# Shaping a nanobody against RsbQ

The binder covers a stretch of the bacterial sigma factor SigB regulation protein RsbQ where helices meet loops, a surface of acidic, hydrophobic and small polar residues. Every structure and binding outcome here is computed, with nothing measured at the bench.

Target sequence: MKVVGAADGPVVMLAHGFGCDQTLWRGVTEILASRFRIVLFDHVGAGAADPAAWDAERYAHMSTYAADIVEIAQELDLTDVTLVGHSVASMMGVLAATAAPDRFTKLILLTPSPRYIDDGDYRGGFSAEDIDELLESLDSNYLGWSASMASVVVNAPDRPELENMWTASVCRTDPACARVFARTTFLSDNRADLPAVPVPTLIIDSARDSLAPPQVGRFVHEQIPGSVRMTLDVSGHCPQITAPELTAETIADFVRPS

Starting nanobody (VHH): QVQLQESGGGLVQAGGSLRLSCAASERLLKLFIFGWFRQGPGKEREFAAAIYWSRGTTYYADSVKGRFTISRDNDKNTVYLQMNSLKPDDTAVYYCAARFITYTYNYDDEEYIHYWGQGTQVTVSS

Structure prediction before any mutation:
């Protein structure tokens, strides 16, 4: 883990999603560092995390990642933390804030989805067969999958360096860990966890997101009591990469309202 | 990254037939829905047909249903649009398009298209 920025500033903890690591927050951290104390880390199985901490059975459960987030805040003796979760880490943040509301006093969900697979009237955006195909493609050709998914996830065809950042992050991940993490992400259902969130919550989503469609952001907003939703007029699943200034200022305004 | 190359456009008499082809370079075609959009003179681009690569499920705009057939060939990585009973109103630039497998109920929304071909002209004379 890494602590940067203003030592006496309000604490913002940034949790990366699938295929990412802490380095993909760089655009946001460069903007926030003058005002906030920023906590960065890699999930077990990602980035520079200790390989010896990996256990495929334990890390098949989202609650394990959420428990690790709580543990980091405990080890650093942090309170009044704003927890920012990107993508699947949004639901890890829901679980962490619910478990430790004495530490995590604000929650920001960046491009959240509580469930990817459709269910009756719930429109997650994917059939079960779609998700099976996604996961099977990852299993059979991790490098090809990584390259194809960069354009879908980042969706910045006029800025290939940004898509390359995401691809490089995925390629640093052990494929065995990625298989488990992807299943933990795409087979999850956290809809029941949303009404229990006990802290002020901001939802930041993208107007055009192939993984977390607008109806999903609307559902999350409707289910979390008192939450605020900000839809950014951007494309892609990773506004922290493609629109770091807009994303950072949206975060800052929620942490310290003017 | 998907690259799309259309062919098969041209001039045809009303009531005639034409087959468009779209060669796709992407080896993970199973993660995509392929389709055809068209733009007539002075009009907005509109959806014509789509096919789920992995499942073969097809969708059609009402204006072409029963006359157009979309298909794919796994061995050639190619999507086809067979256009029968052509009308002068079918005159347009036809674009091959690919999108990620999300939003199966929004297959006709071009805001979710990730890749576009260059387009091929179809002209139907009276």
């Amino acid at each position: 883990m890494k602590v940067v920025g203003a030592a006496d500033g309000p604490v913002v903890m940034l949790a990366h999603g699938f295929g990412c690591d802490q380095t993909l927050w760089r655009g946001v951290t460069e903007i926030l560092a003058s005002r906030f104390r920023i906590v960065l880390f890699d999930h077990v199985g990602a980035g520079a995390a200790d390989p010896a901490a990996w256990d495929a059975e334990r890390y098949a459960h989202m609650s394990t990642y959420a428990a690790d987030i709580v543990e980091i805040a405990q080890e650093l003796d942090l309170t009044d933390v704003t927890l920012v979760g990107h993508s699947v880490a949004s639901m890890m943040g829901v679980l962490a804030a619910t478990a430790a509301p004495d530490r995590f006093t604000k929650l920001i969900l960046l491009t959240p989805s509580p469930r990817y697979i459709d269910d009756g009237d719930y429109r997650g955006g994917f059939s079960a067969e779609d998700i099976d195909e996604l996961l099977e493609s990852l299993d059979s050709n991790y490098l090809g999958w990584s390259a194809s998914m960069a354009s879908v996830v980042v969706n910045a065809p006029d800025r290939p360096e940004l898509e390359n950042m995401w691809t490089a992050s995925v390629c640093r991940t052990d494929p065995a860990c990625a298989r488990v993490f992807a299943r933990t992400t795409f087979l999850s259902d956290n809809r029941a966890d949303l009404p229990a969130v006990p802290v002020p919550t901001l939802i930041i989503d993208s107007a055009r997101d192939s993984l977390a469609p607008p109806q999903v952001g609307r559902f999350v907003h409707e289910q979390i009591p008192g939450s605020v939703r900000m839809t950014l007029d951007v494309s892609g699943h990773c506004p922290q990469i493609t629109a770091p200034e807009l994303t950072a200022e949206t975060i800052a305004d929620f942490v310290r309202p003017s | 990254q998907v690259q799309l190359q259309e062919s098969g456009g041209g001039l045809v008499q009303a009531g005639g037939s034409l087959r468009l082809s779209c060669a796709a370079s992407e080896r993970l075609l199973k993660l995509f829905i392929f389709g055809w959009f068209r733009q007539g003179p002075g009009k907005e681009r509109e959806f014509a047909a789509a096919i789920y690569w992995s499942r073969g499920t097809t969708y059609y705009a009402d204006s072409v249903k029963g006359r157009f057939t979309i298909s794919r060939d796994n061995d050639k990585n190619t999507v086809y649009l067979q256009m029968n009973s052509l009308k002068p109103d079918d005159t347009a630039v036809y674009y091959c398009a690919a999108r990620f497998i999300t939003y199966t109920y929004n297959y006709d929304d071009e805001e979710y298209i990730h890749y576009w071909g260059q387009g091929t002209q179809v002209t139907v004379s009276s």

Numbering is sequential along each chain, not by an antibody scheme. Substitutions are always in the binder. Each design modifies the incumbent, the best design so far, and is compared with it.

## Design 1

Problem: What is the predicted binding outcome of F32L with Y52F?

Solution: A reduction. In the incumbent, F32 of CDR1 rests on target V152, and Y52 of CDR2 hydrogen-bonds to target D130. The substitutions remove a ring and a hydroxyl, respectively. The variant cannot be placed reliably on the target, so the cause stays open.

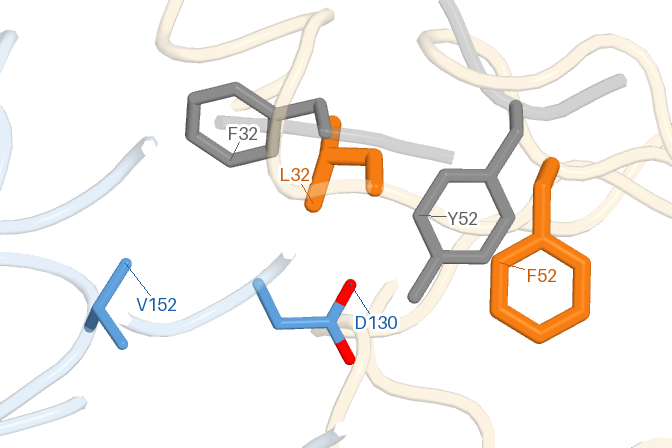
F32L and Y52F near target D130 and V152, with old side chains gray, new ones orange and target residues blue. Here and below, any dashes link polar atoms that lie close in one sampled model; the description keeps to bonds found in a majority of the models.

## Design 2

Problem: True or false: the I101K, Y103R variant is predicted to bind less tightly than the incumbent.

Solution: False; it is predicted to bind more tightly, and both CDR3 substitutions carry forward. I101 only leans on target D130, whereas K101 adds a salt bridge to E133. R103 gives up tyrosine's contacts around target S210 and P213, keeps the backbone bond to G125 and pairs with D118. Positive charge plausibly suits this acidic area.

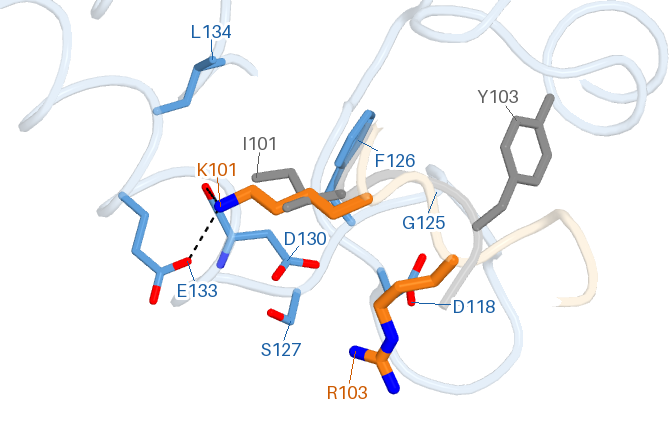
I101K and Y103R with target D118, G125, D130 and E133.

## Design 3

Problem: Does L28Q with K101E compromise predicted recognition of the target?

Solution: Yes, severely. In CDR1, Q28 hydrogen-bonds to target S137 but abandons leucine's packing on G144, W145 and S148. E101 replaces a salt bridge with negative charge beside target D130 and E133. Repulsion and lost packing may both contribute.

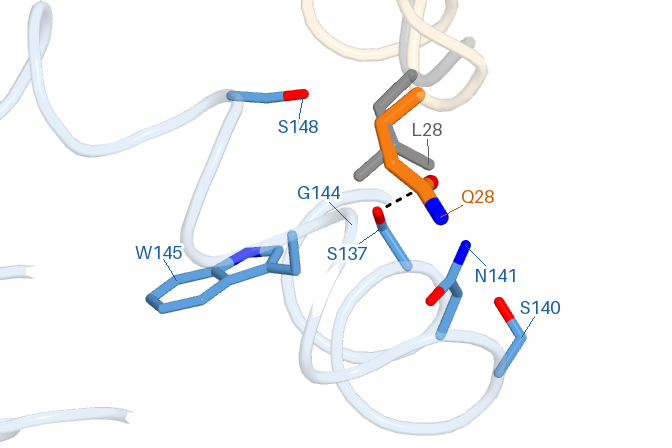
L28Q with target S137, G144, W145 and S148.

## Design 4

Problem: Is it correct that the L28I, Y115N variant outperforms the incumbent in predicted binding?

Solution: Incorrect; it is about on par, so the incumbent stays. I28 trades target S137 and W145 for N141 and a backbone hydrogen bond to S148. In CDR3, N115 loses tyrosine's contact with target S151. These changes may offset each other, or each may matter little.

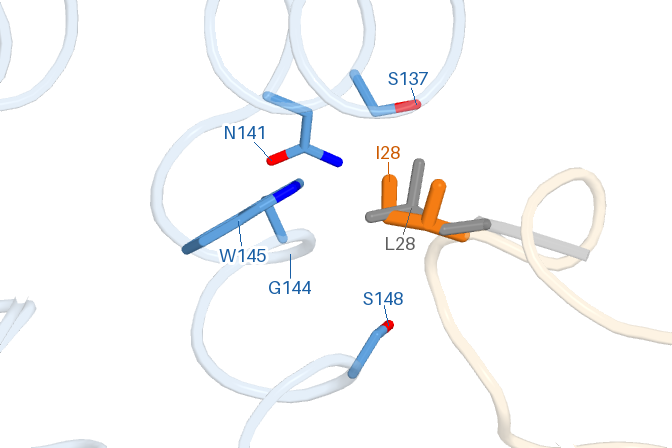
L28I with target N141, G144, W145 and S148.

## Design 5

Problem: Does the R27F, L28I variant gain or lose predicted affinity?

Solution: It gains, and becomes the incumbent. I28 again lies against target N141, G144 and S148, while binder Y115 remains and bonds to the backbone of S151. In CDR1, R27 has no lasting contact and F27 only grazes target S148, so direct contacts do little to explain its role.

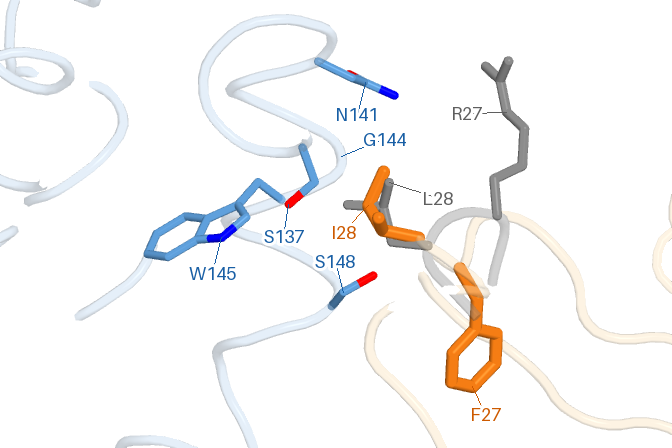
R27F and L28I with target N141, G144 and S148.

## Design 6

Problem: Relative to the incumbent, is the R55K, Y112N, H114N variant a tighter or looser predicted binder?

Solution: Tighter, and all three carry forward. In CDR2, K55 forms a salt bridge with target E129, which R55 only brushes. In CDR3, N112 largely releases tyrosine's hold on target R208. N114 stays on V152 and exchanges histidine's bond to S210 for a backbone bond to S151. The charge pair may help, but is not tested alone.

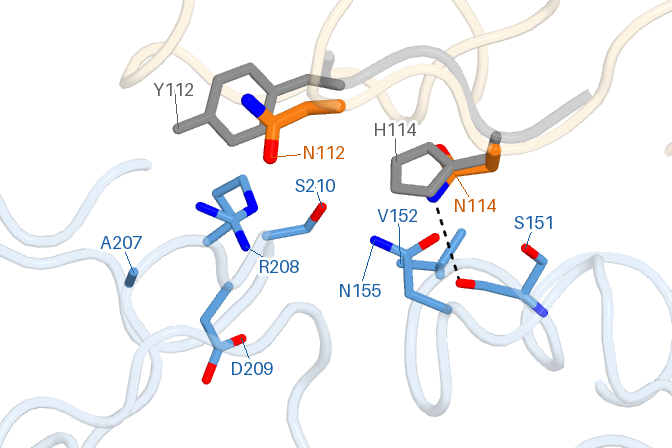
Y112N and H114N with target S151, V152, R208 and S210.

## Design 7

Problem: What happens to predicted binding with L31Y and F32Y?

Solution: It drops sharply. In CDR1, Y31 leaves target E133, reaches W145 and hydrogen-bonds to S137. Y32 bonds to target S151 but no longer lies on S148 and V152. Binder F100 also loses target L134, suggesting that the new hydrogen bonds do not repay the disturbed packing.

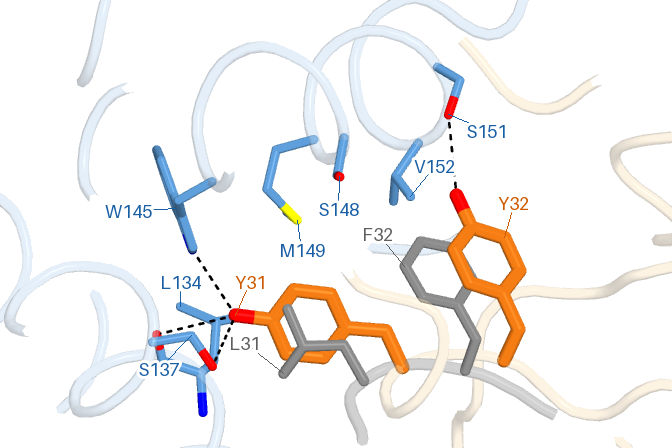
L31Y and F32Y with target L134, S137, W145, S151 and V152.

## Design 8

Problem: True or false: the I28H, F100L, N112W variant binds less tightly than the incumbent in the model.

Solution: True. H28 adds hydrogen bonds to target S137 and the W145 backbone, and W112 settles against R208 and D209. In CDR3, however, L100 misses target L134 and L211, which phenylalanine reaches. Poorer filling of this hydrophobic pocket may outweigh the additions.

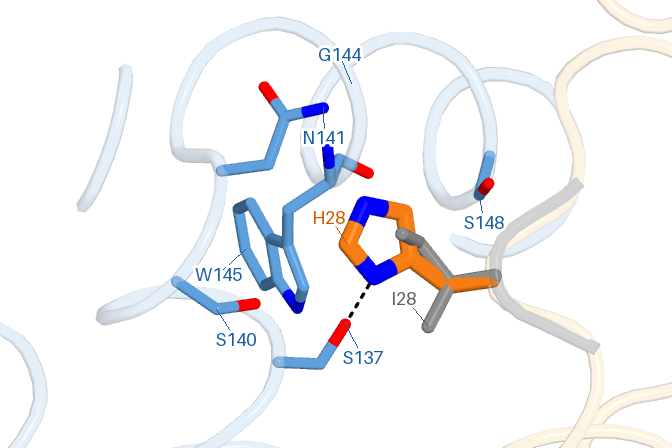
I28H with target S137, N141, W145 and S148.

## Design 9

Problem: Is I28N with T102F expected to compromise recognition?

Solution: Yes, heavily. In the incumbent, I28 lies on target N141, G144 and S148, while T102 of CDR3 bonds to the G125 backbone and touches F126. One position turns polar and the other bulky, but no dependable bound structure emerges to show which matters.

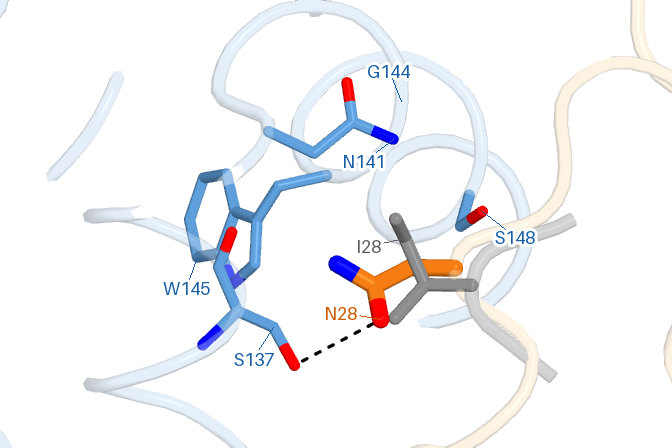
I28N with target N141, G144 and S148.

## Design 10

Problem: Is it correct that the F32V, S54R variant is predicted to outperform the incumbent?

Solution: Incorrect; it underperforms. In CDR2, R54 replaces serine's hydrogen bond to target E133 with salt bridges to E129 and E133. But V32 loses target S148 and V152, and binder I28 slips off N141 and G144. Added charge apparently cannot make up for an unsettled CDR1.

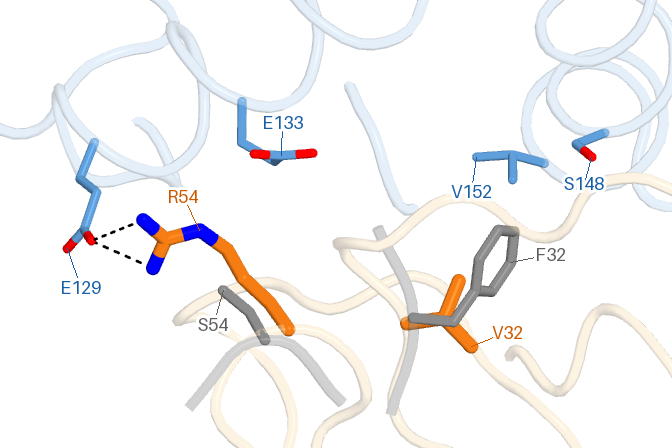
F32V and S54R with target E129, E133, S148 and V152.

## Design 11

Problem: Does F32M with S54T raise or lower predicted affinity?

Solution: It lowers it greatly. M32 keeps target S148 but misses V152, and T54 only skims E133, where serine makes a hydrogen bond. Every replacement of F32 with a modelled pose loses V152, which suggests the plain ring fits best.

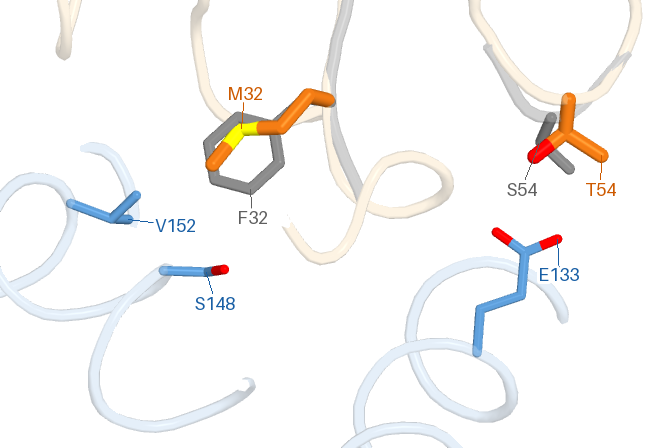
F32M and S54T with target E133, S148 and V152.

## Design 12

Problem: Is the T102N, Y115N variant a tighter or looser predicted binder than the incumbent?

Solution: Tighter, and it takes over. N102 lies on target G125 and F126, with its hydrogen bond going to the S210 backbone instead of threonine's partner, G125. N115 bonds to target S151, giving up tyrosine's backbone bonds along that helix. Binder Q1, in the framework, gains target P160 and E163. Small amides may let the binder seat better.

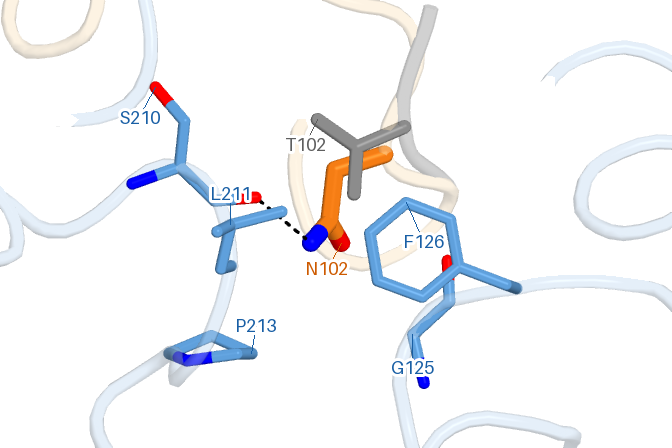
T102N with target G125, F126 and S210.

## Design 13

Problem: What is the computed binding outcome of F27Q, F100W and Y105I?

Solution: A large reduction. Q27, like F27, hardly meets target S148, and W100 touches the same pocket residues as F100. In CDR3, I105 loses tyrosine's packing on target P213 and its bond to the D209 backbone. That is the clearest direct loss, though tryptophan could also crowd the pocket.

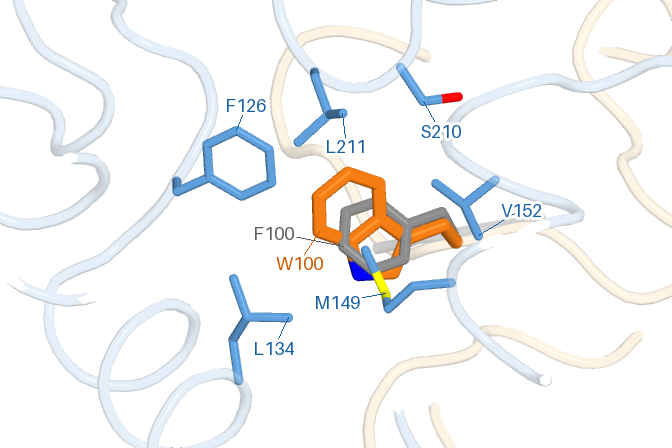
F100W with target F126, L134, M149, V152 and L211.

## Design 14

Problem: True or false: the I28N, T104A variant is expected to bind less tightly than the incumbent.

Solution: True, by a wide margin. N28 keeps the backbone bond to target S148 but loses isoleucine's packing, including W145. In CDR3, A104 still touches target P213 but lacks threonine's hydroxyl for bonding to Q215. Either loss could be costly.

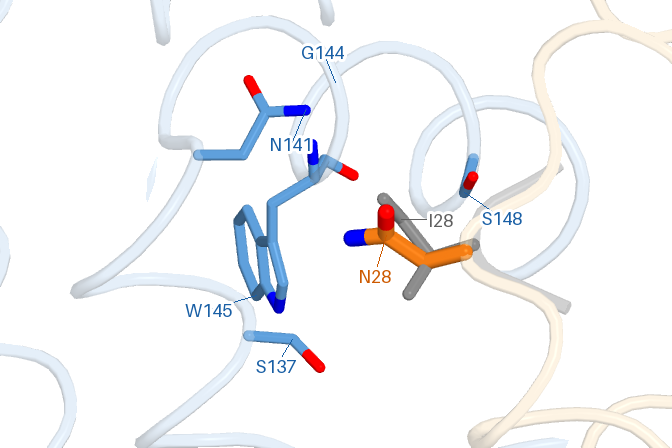
I28N with target N141, G144, W145 and S148.

## Design 15

Problem: Do L31K, S54T and N102Q compromise modelled recognition?

Solution: Yes, markedly. K31 forms salt bridges with target D130 and E133 but gives up leucine's contact with L134. T54, like S54 here, scarcely reaches E133. The longer Q102 bonds to the target backbone at G124 instead of S210. New charge pairs seem insufficient when hydrophobic contact and loop fit change too.

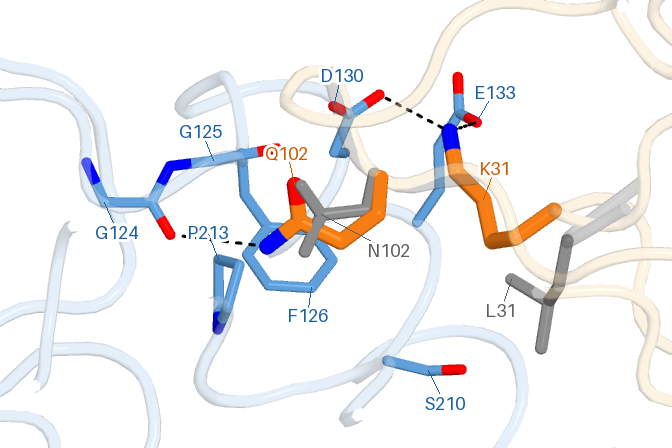
L31K and N102Q with target G124, D130, E133 and S210.

## Design 16

Problem: Is it correct that the N102T, R103P variant beats the incumbent in predicted binding?

Solution: Incorrect; it falls far short. T102 bonds to the target backbone at G125 instead of S210. P103 has neither charge nor a backbone NH, and loses arginine's salt bridge to target D118 and backbone bond to G125. Since earlier incumbents carry T102, proline is the likelier cause.

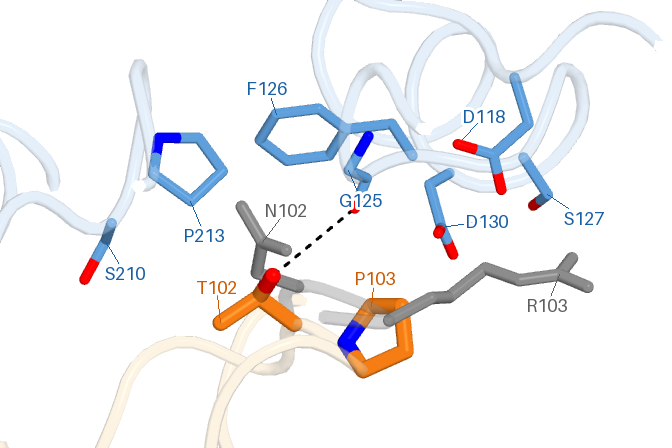
N102T and R103P with target D118, G125, F126 and S210.

## Design 17

Problem: Does the I28L, F100V, N102G variant gain or lose predicted affinity?

Solution: It loses a great deal. L28 keeps isoleucine's contacts apart from target N141. V100 retains only V152 from the pocket, and G102 loses the bond to the S210 backbone. The smaller CDR3 side chains probably leave the interface underfilled.

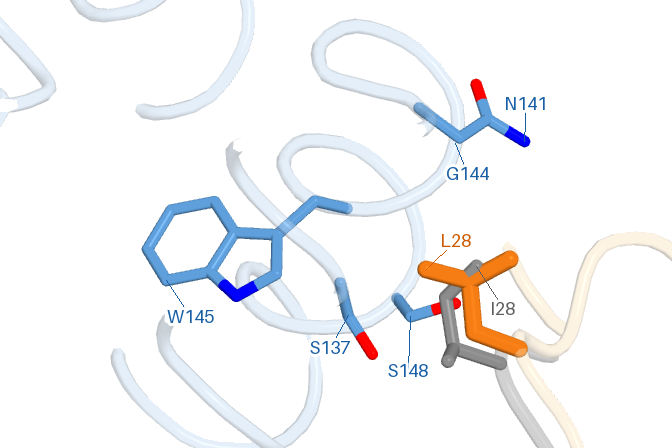
I28L with target N141, G144, W145 and S148.

## What RsbQ wants from a binder

Design 12 is the best overall, with a confidently modelled interface and far better predicted binding than the start. It carries R27F, L28I, R55K, I101K, T102N, Y103R, Y112N, H114N and Y115N.

Final sequence: QVQLQESGGGLVQAGGSLRLSCAASEFILKLFIFGWFRQGPGKEREFAAAIYWSKGTTYYADSVKGRFTISRDNDKNTVYLQMNSLKPDDTAVYYCAARFKNRTYNYDDEENINNWGQGTQVTVSS

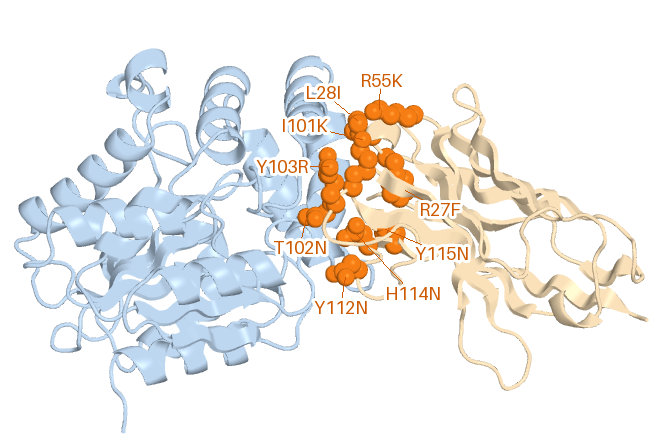
The final complex, with the target pale blue, the binder pale orange and side chains that differ from the start as orange spheres.

Substitutions are always tested in combination, so individual roles remain inferences. The predictions favor a hydrophobic core: binder F100 in the pocket of target F126, L134, M149, V152 and L211, with F32 on V152, L31 on L134 and I28 against G144 and W145.

Along the acidic edge, they favor positive side chains: binder K55 at target E129, K101 at D130 and E133, and R103 at D118. Elsewhere they favor well-placed hydrogen bonds, from binder N102 and N114 to target S210, T104 to Q215, Y105 to the D209 backbone and N115 to S151.

They disfavor designs that replace binder F32 or F100, make position 28 polar, or put an acid at 101 or proline at 103. Extra salt bridges and hydrogen bonds do not rescue predicted binding in the designs that give up core packing.